# Tuning a minibinder against a sulfur carrier protein

The target is the sulfur carrier subunit of molybdopterin synthase from Cyanobacteriota. Its site combines hydrophobic and acidic side chains, mostly on strands and loops, with the C-terminal tail.

Target sequence: MPQDRITVTIALFAIYRDAFGVERLEREFPPQTPVKAVLEQLIAERPELAPWRELTDLGIGDGFVPPDTHLRDGDEVVLIPPVSGGSPQPQ

Starting binder, 86 residues: PTREEAERLTPEERRLLLRGTKKNIKMYARILRYYIKRIAEGINVEKYIIRARNVILNIIWHIREAIVLTADNPEEAVRLIREALA

All structures here are computed, and every verdict on binding is a prediction drawn from them rather than a measurement. Each mutant is built from, and compared with, the best design so far, called the reference. Residues belong to the binder unless marked as the target's.

## 1. G20A/Y34M

On helix 2, G20 grazes target Q91, while Y34 hydrogen-bonds to the target's G61 backbone and lies against its D62, G63, F64, V78 and I80. What do alanine and methionine bring?

The modelled interface improves, and this mutant becomes the reference. A20 has no lasting contact, M34 covers target D62, G63 and F64, and R30 trades target F13 for a salt bridge to target D62. Flexible methionine may suit this loop, or alanine may steady the helix.

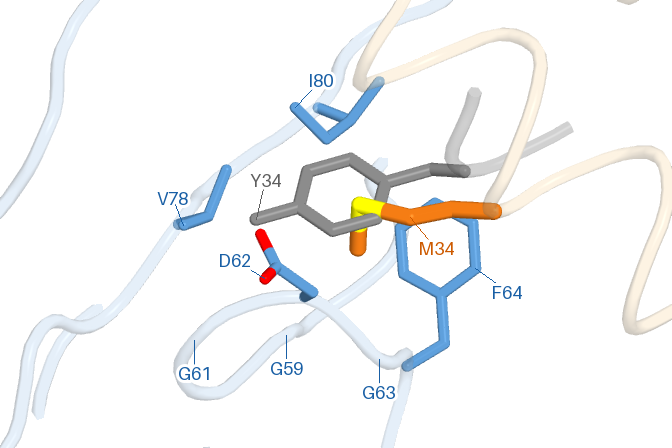
Y34M beside target G61, D62 and F64, with the old side chain gray, the new one orange and target residues blue. In every panel, a dashed line is a polar contact in that particular model; a bond that most other predictions lack is treated as absent in the text.

## 2. I31R/N58E/W61Y

I31 touches target F13 and I80, N58 hydrogen-bonds to the target's S84 backbone, and W61 meets target S87 and P88. How do two charges and a smaller ring fare?

Predicted binding is greatly reduced, and no reliable pose emerges. Placing arginine against a hydrophobic patch is one plausible cost.

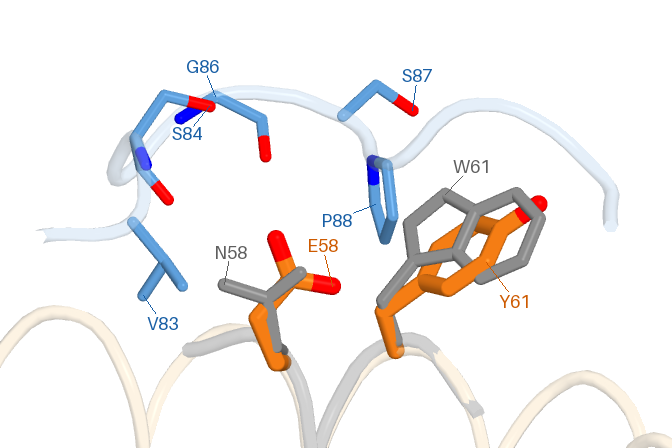
W61Y and N58E overlaid on the reference pose, near target S84, S87 and P88.

## 3. K23R/R30A/K47M

Salt bridges link K23 to target E23, R30 to target D62 and E76, and K47 to target D57. What if only position 23 stays charged?

The modelled interface deteriorates sharply, leaving the binder's placement uncertain. Removing positive charge from two acidic areas at once may be responsible.

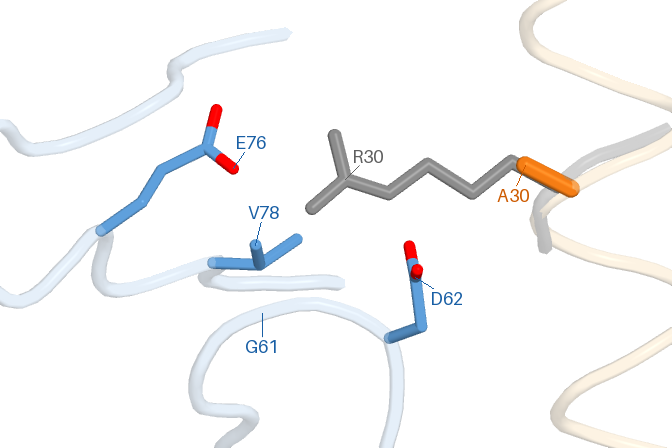
R30A overlaid on the reference pose, near target D62 and E76.

## 4. M34Y/R38K/W61Y

M34 and R38 both touch target F64, and W61 hydrogen-bonds to target S87. What happens with two tyrosines and a lysine?

Predicted binding falls steeply. With no dependable pose, contacts cannot show which mutation matters.

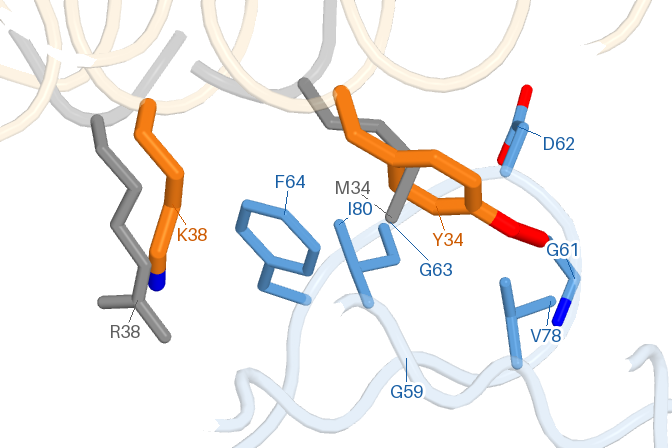
M34Y and R38K near target D62, G63 and F64.

## 5. R30M/R38Q/L57F

R30 pairs with target D62 and E76, R38 rests on target F64, and L57 on target G85. How does a less charged set compare?

Predicted binding is essentially unchanged, so the reference stays. M30 meets target F13, Q38 keeps target F64, and F57 reaches target S87. New packing may offset the lost salt bridges.

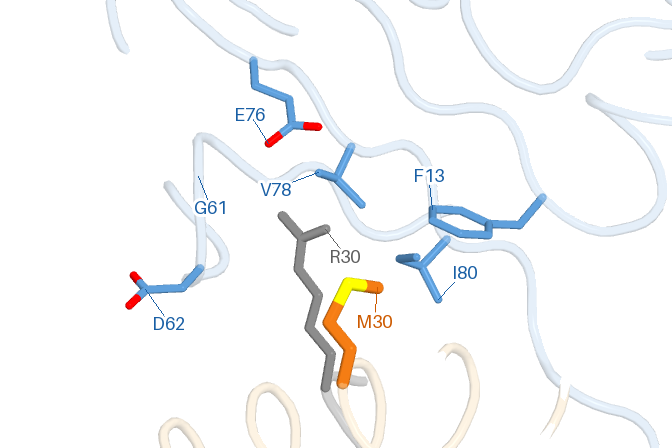
R30M among target F13, D62 and E76.

## 6. Y48E/R51L/L57I

On helix 3, Y48 hydrogen-bonds to target D57, R51 engages target L55, D57 and P82, and L57 touches target G85. What follows from replacing all three?

The modelled interface deteriorates. E48 and L51 make no stable contact, I57 only brushes target G85, and K47 loses its salt bridge. Target D57 probably prefers donors and positive charges to another acid.

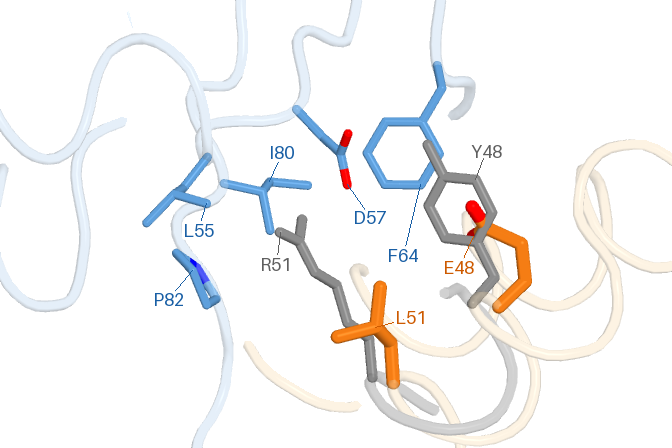
R51L and Y48E near target L55, D57 and P82.

## 7. Y35W/Y48K/R51V

Y35 leans on target F64, while Y48 and R51 share target D57. What if the ring grows and the positive charge moves to position 48?

The result is a large loss of predicted binding, with no trustworthy pose. Valine cannot reproduce arginine's polar contacts, and lysine may be poorly placed to take over.

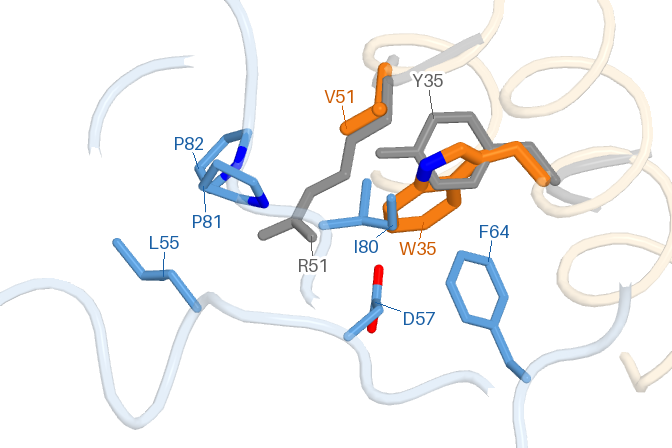
R51V and Y35W overlaid on the reference pose, near target D57, F64 and P82.

## 8. M34W/H62F

M34 lies along target D62, G63 and F64, and H62 skims target P88. What do larger aromatic side chains do?

Predicted binding is reduced. W34 reaches target G61, V78 and I80 and hydrogen-bonds to the target's D62 backbone, while F62 finds no steady partner. R30 loses its bridge to target D62, suggesting that the added bulk disturbs a neighbour.

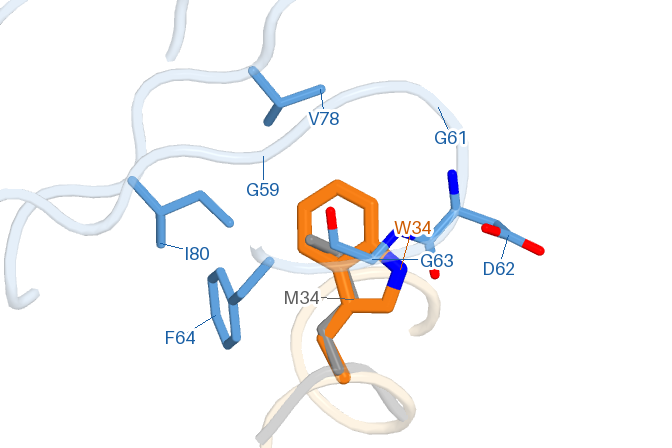
M34W beside target D62, F64, V78 and I80.

## 9. I31V/H62F/E65D

I31 sits on target F13 and I80, H62 scarcely reaches target P88, and E65 has no regular contact. What comes of shortening positions 31 and 65 alongside H62F?

The modelled interface improves greatly, making this the new reference. V31 keeps the same partners, and neither F62 nor D65 holds the target, so contacts do not explain the gain. Valine may fit more snugly, but no mutant isolates it.

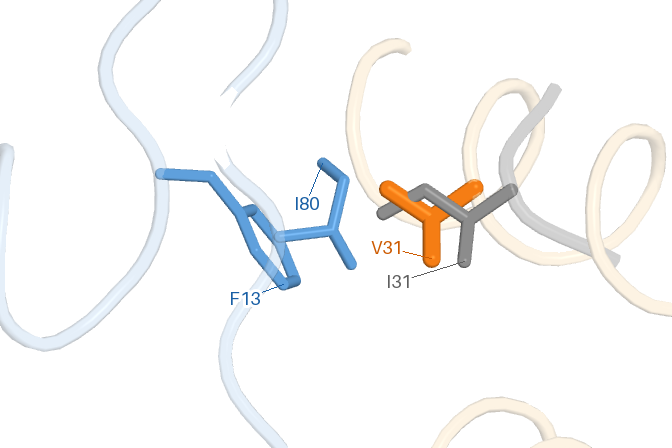
I31V against target F13 and I80.

## 10. Y35R/R51Y

Y35 now touches target F64 and I80, and R51 still bridges to target D57. What happens when tyrosine and arginine swap places?

Predicted binding drops heavily, and the pose is unresolved. The swap probably mismatches both sites, offering charge to a hydrophobic surface and withdrawing it from an acid.

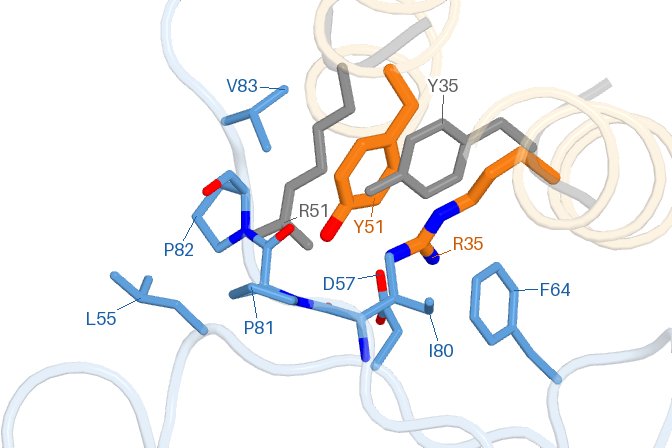
R51Y and Y35R overlaid on the reference pose, near target D57, F64 and I80.

## 11. M34N/W61L

M34 covers the target's loop around F64, and W61 spans target S87, P88 and Q89. How do smaller side chains perform?

The modelled interface is far worse, with no convincing placement. Both mutations remove nonpolar surface, which may weaken packing at loop and tail.

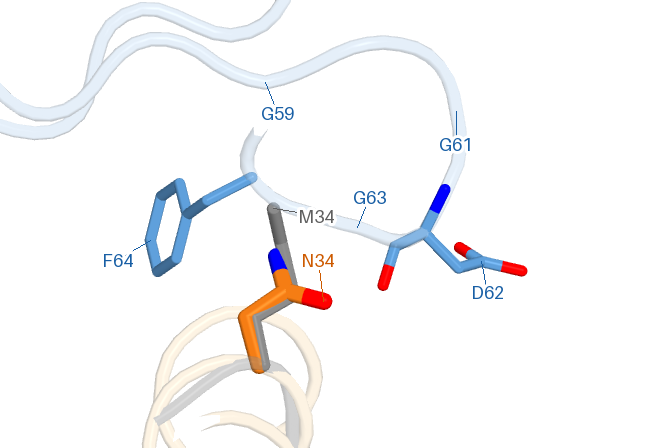
M34N overlaid on the reference pose, near target D62, G63 and F64.

## 12. M34Y/R38K

Both residues contact target F64, and R38 also hydrogen-bonds to its backbone. How does this pair from mutant 4 behave with W61 intact?

Again predicted binding is much reduced and the pose uncertain, so W61Y is not needed for such a loss. Tyrosine's bulk or lysine's more limited hydrogen bonding could contribute.

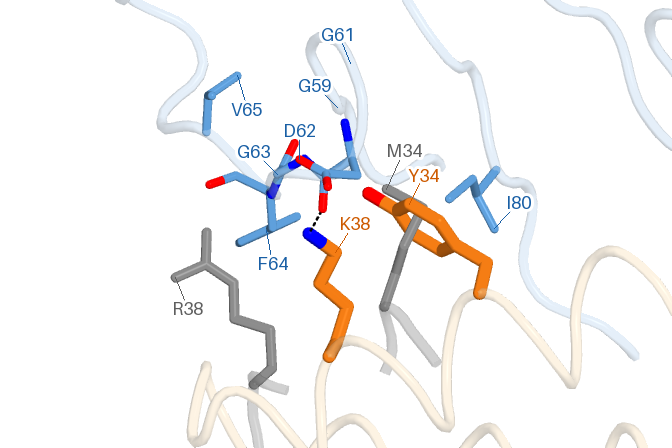
M34Y and R38K near target D62, F64 and V65.

## 13. R30Q/Y35G

R30 bridges to target D62 and E76, while Y35 covers target F64 and I80. What is the effect of glutamine and glycine?

A severe deterioration of the modelled interface follows, without a credible pose. Since mutant 5 tolerates losing R30, suspicion leans toward glycine, which removes the ring and may loosen the helix.

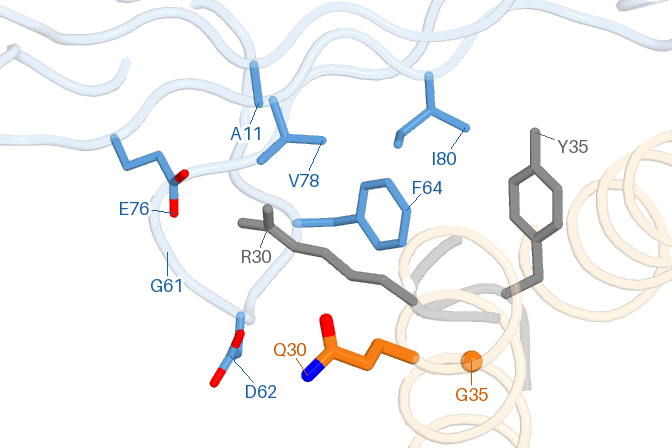
R30Q and Y35G near target D62, F64, E76 and I80.

## 14. Y28M/N54G

Y28 touches target F13 and V83, and N54 lies along target V83 to G85, hydrogen-bonding to the backbone. Where do methionine and glycine lead?

Predicted binding is far weaker. M28 retains only target F13, and G54 hardly reaches the tail. A looser hold around target V83 is a likely cause.

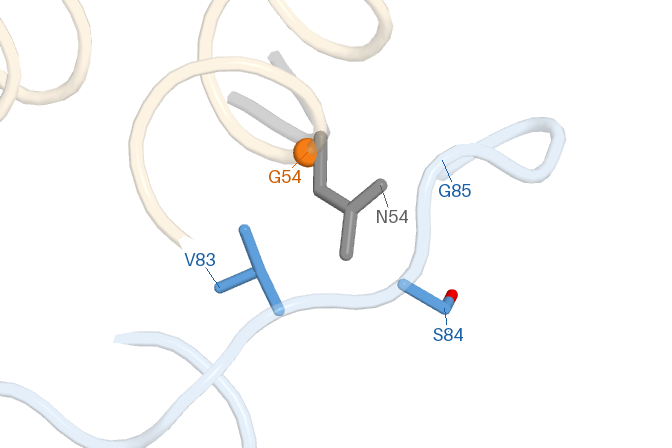
N54G beside target V83, S84 and G85.

## 15. K23Q/K47R/R51K

K23 pairs with target E23, and K47 and R51 with target D57. What if the first turns neutral and the others exchange identities?

The modelled interface deteriorates greatly, although both bridges to target D57 survive. Q23 loses its salt bridge, K51 lacks arginine's contacts with target L55 and P82, and Y48 releases target D57. Geometry seems to matter here as well as charge.

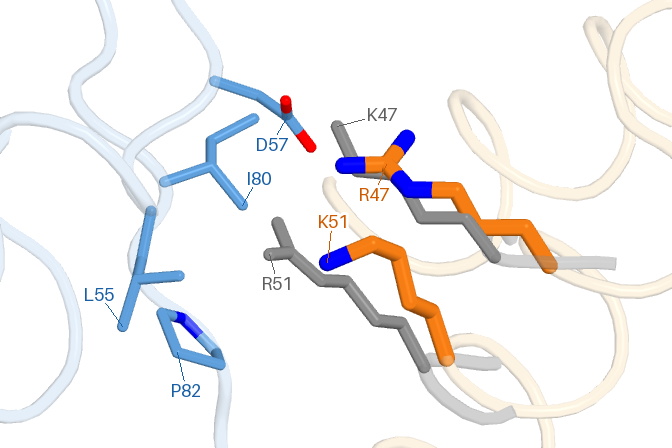
R51K and K47R near target L55, D57 and P82.

## 16. K23Y/R30Y/Y48L

K23 engages target E23, R30 target D62 and E76, and Y48 target D57. How do these acids receive two tyrosines and a leucine?

Predicted binding declines. Y23 hydrogen-bonds to the target backbone at L12 and E23, and Y30 does so at target G61, but L48 has no steady contact and K47 loses target D57. Backbone bonds apparently fail to repay the lost pairings with acids.

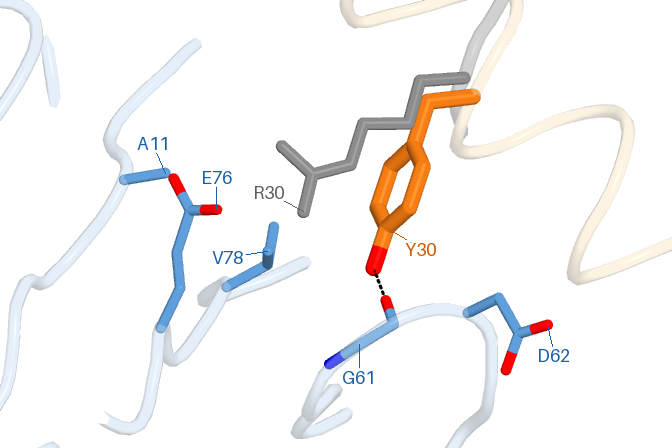
R30Y near target G61, D62, E76 and V78.

## What this target wants

The best design is mutant 9, carrying G20A/I31V/Y34M/H62F/E65D, with a confidently modelled interface and far better predicted binding than the start.

Final sequence: PTREEAERLTPEERRLLLRATKKNIKMYARVLRMYIKRIAEGINVEKYIIRARNVILNIIWFIRDAIVLTADNPEEAVRLIREALA

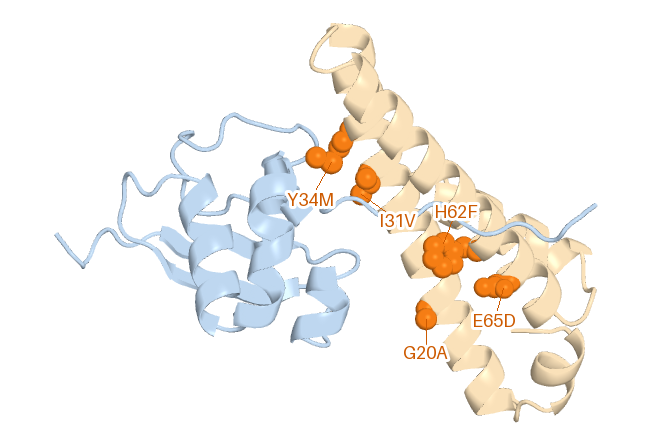
The final complex, target pale blue and binder pale orange, with side chains that differ from the start as orange spheres.

On helix 2, the predictions favor compact V31 against target F13 and I80, flexible M34 and aromatic Y35 around target F64, and Y28 reaching target V83. K23 and R30 complement nearby acids, although one mutant replaces R30 and R38 with little predicted change.

On helix 3, they favor K47, Y48 and R51 around target D57, with N54 and N58 hydrogen-bonding to the tail's backbone and broad W61 resting farther along it.

They disfavor charge at 31 or 35, aromatic bulk at 34, glycine at 35 or 54, and replacing R51, even with lysine. Because the mutations come in groups, each single-position preference remains an inference.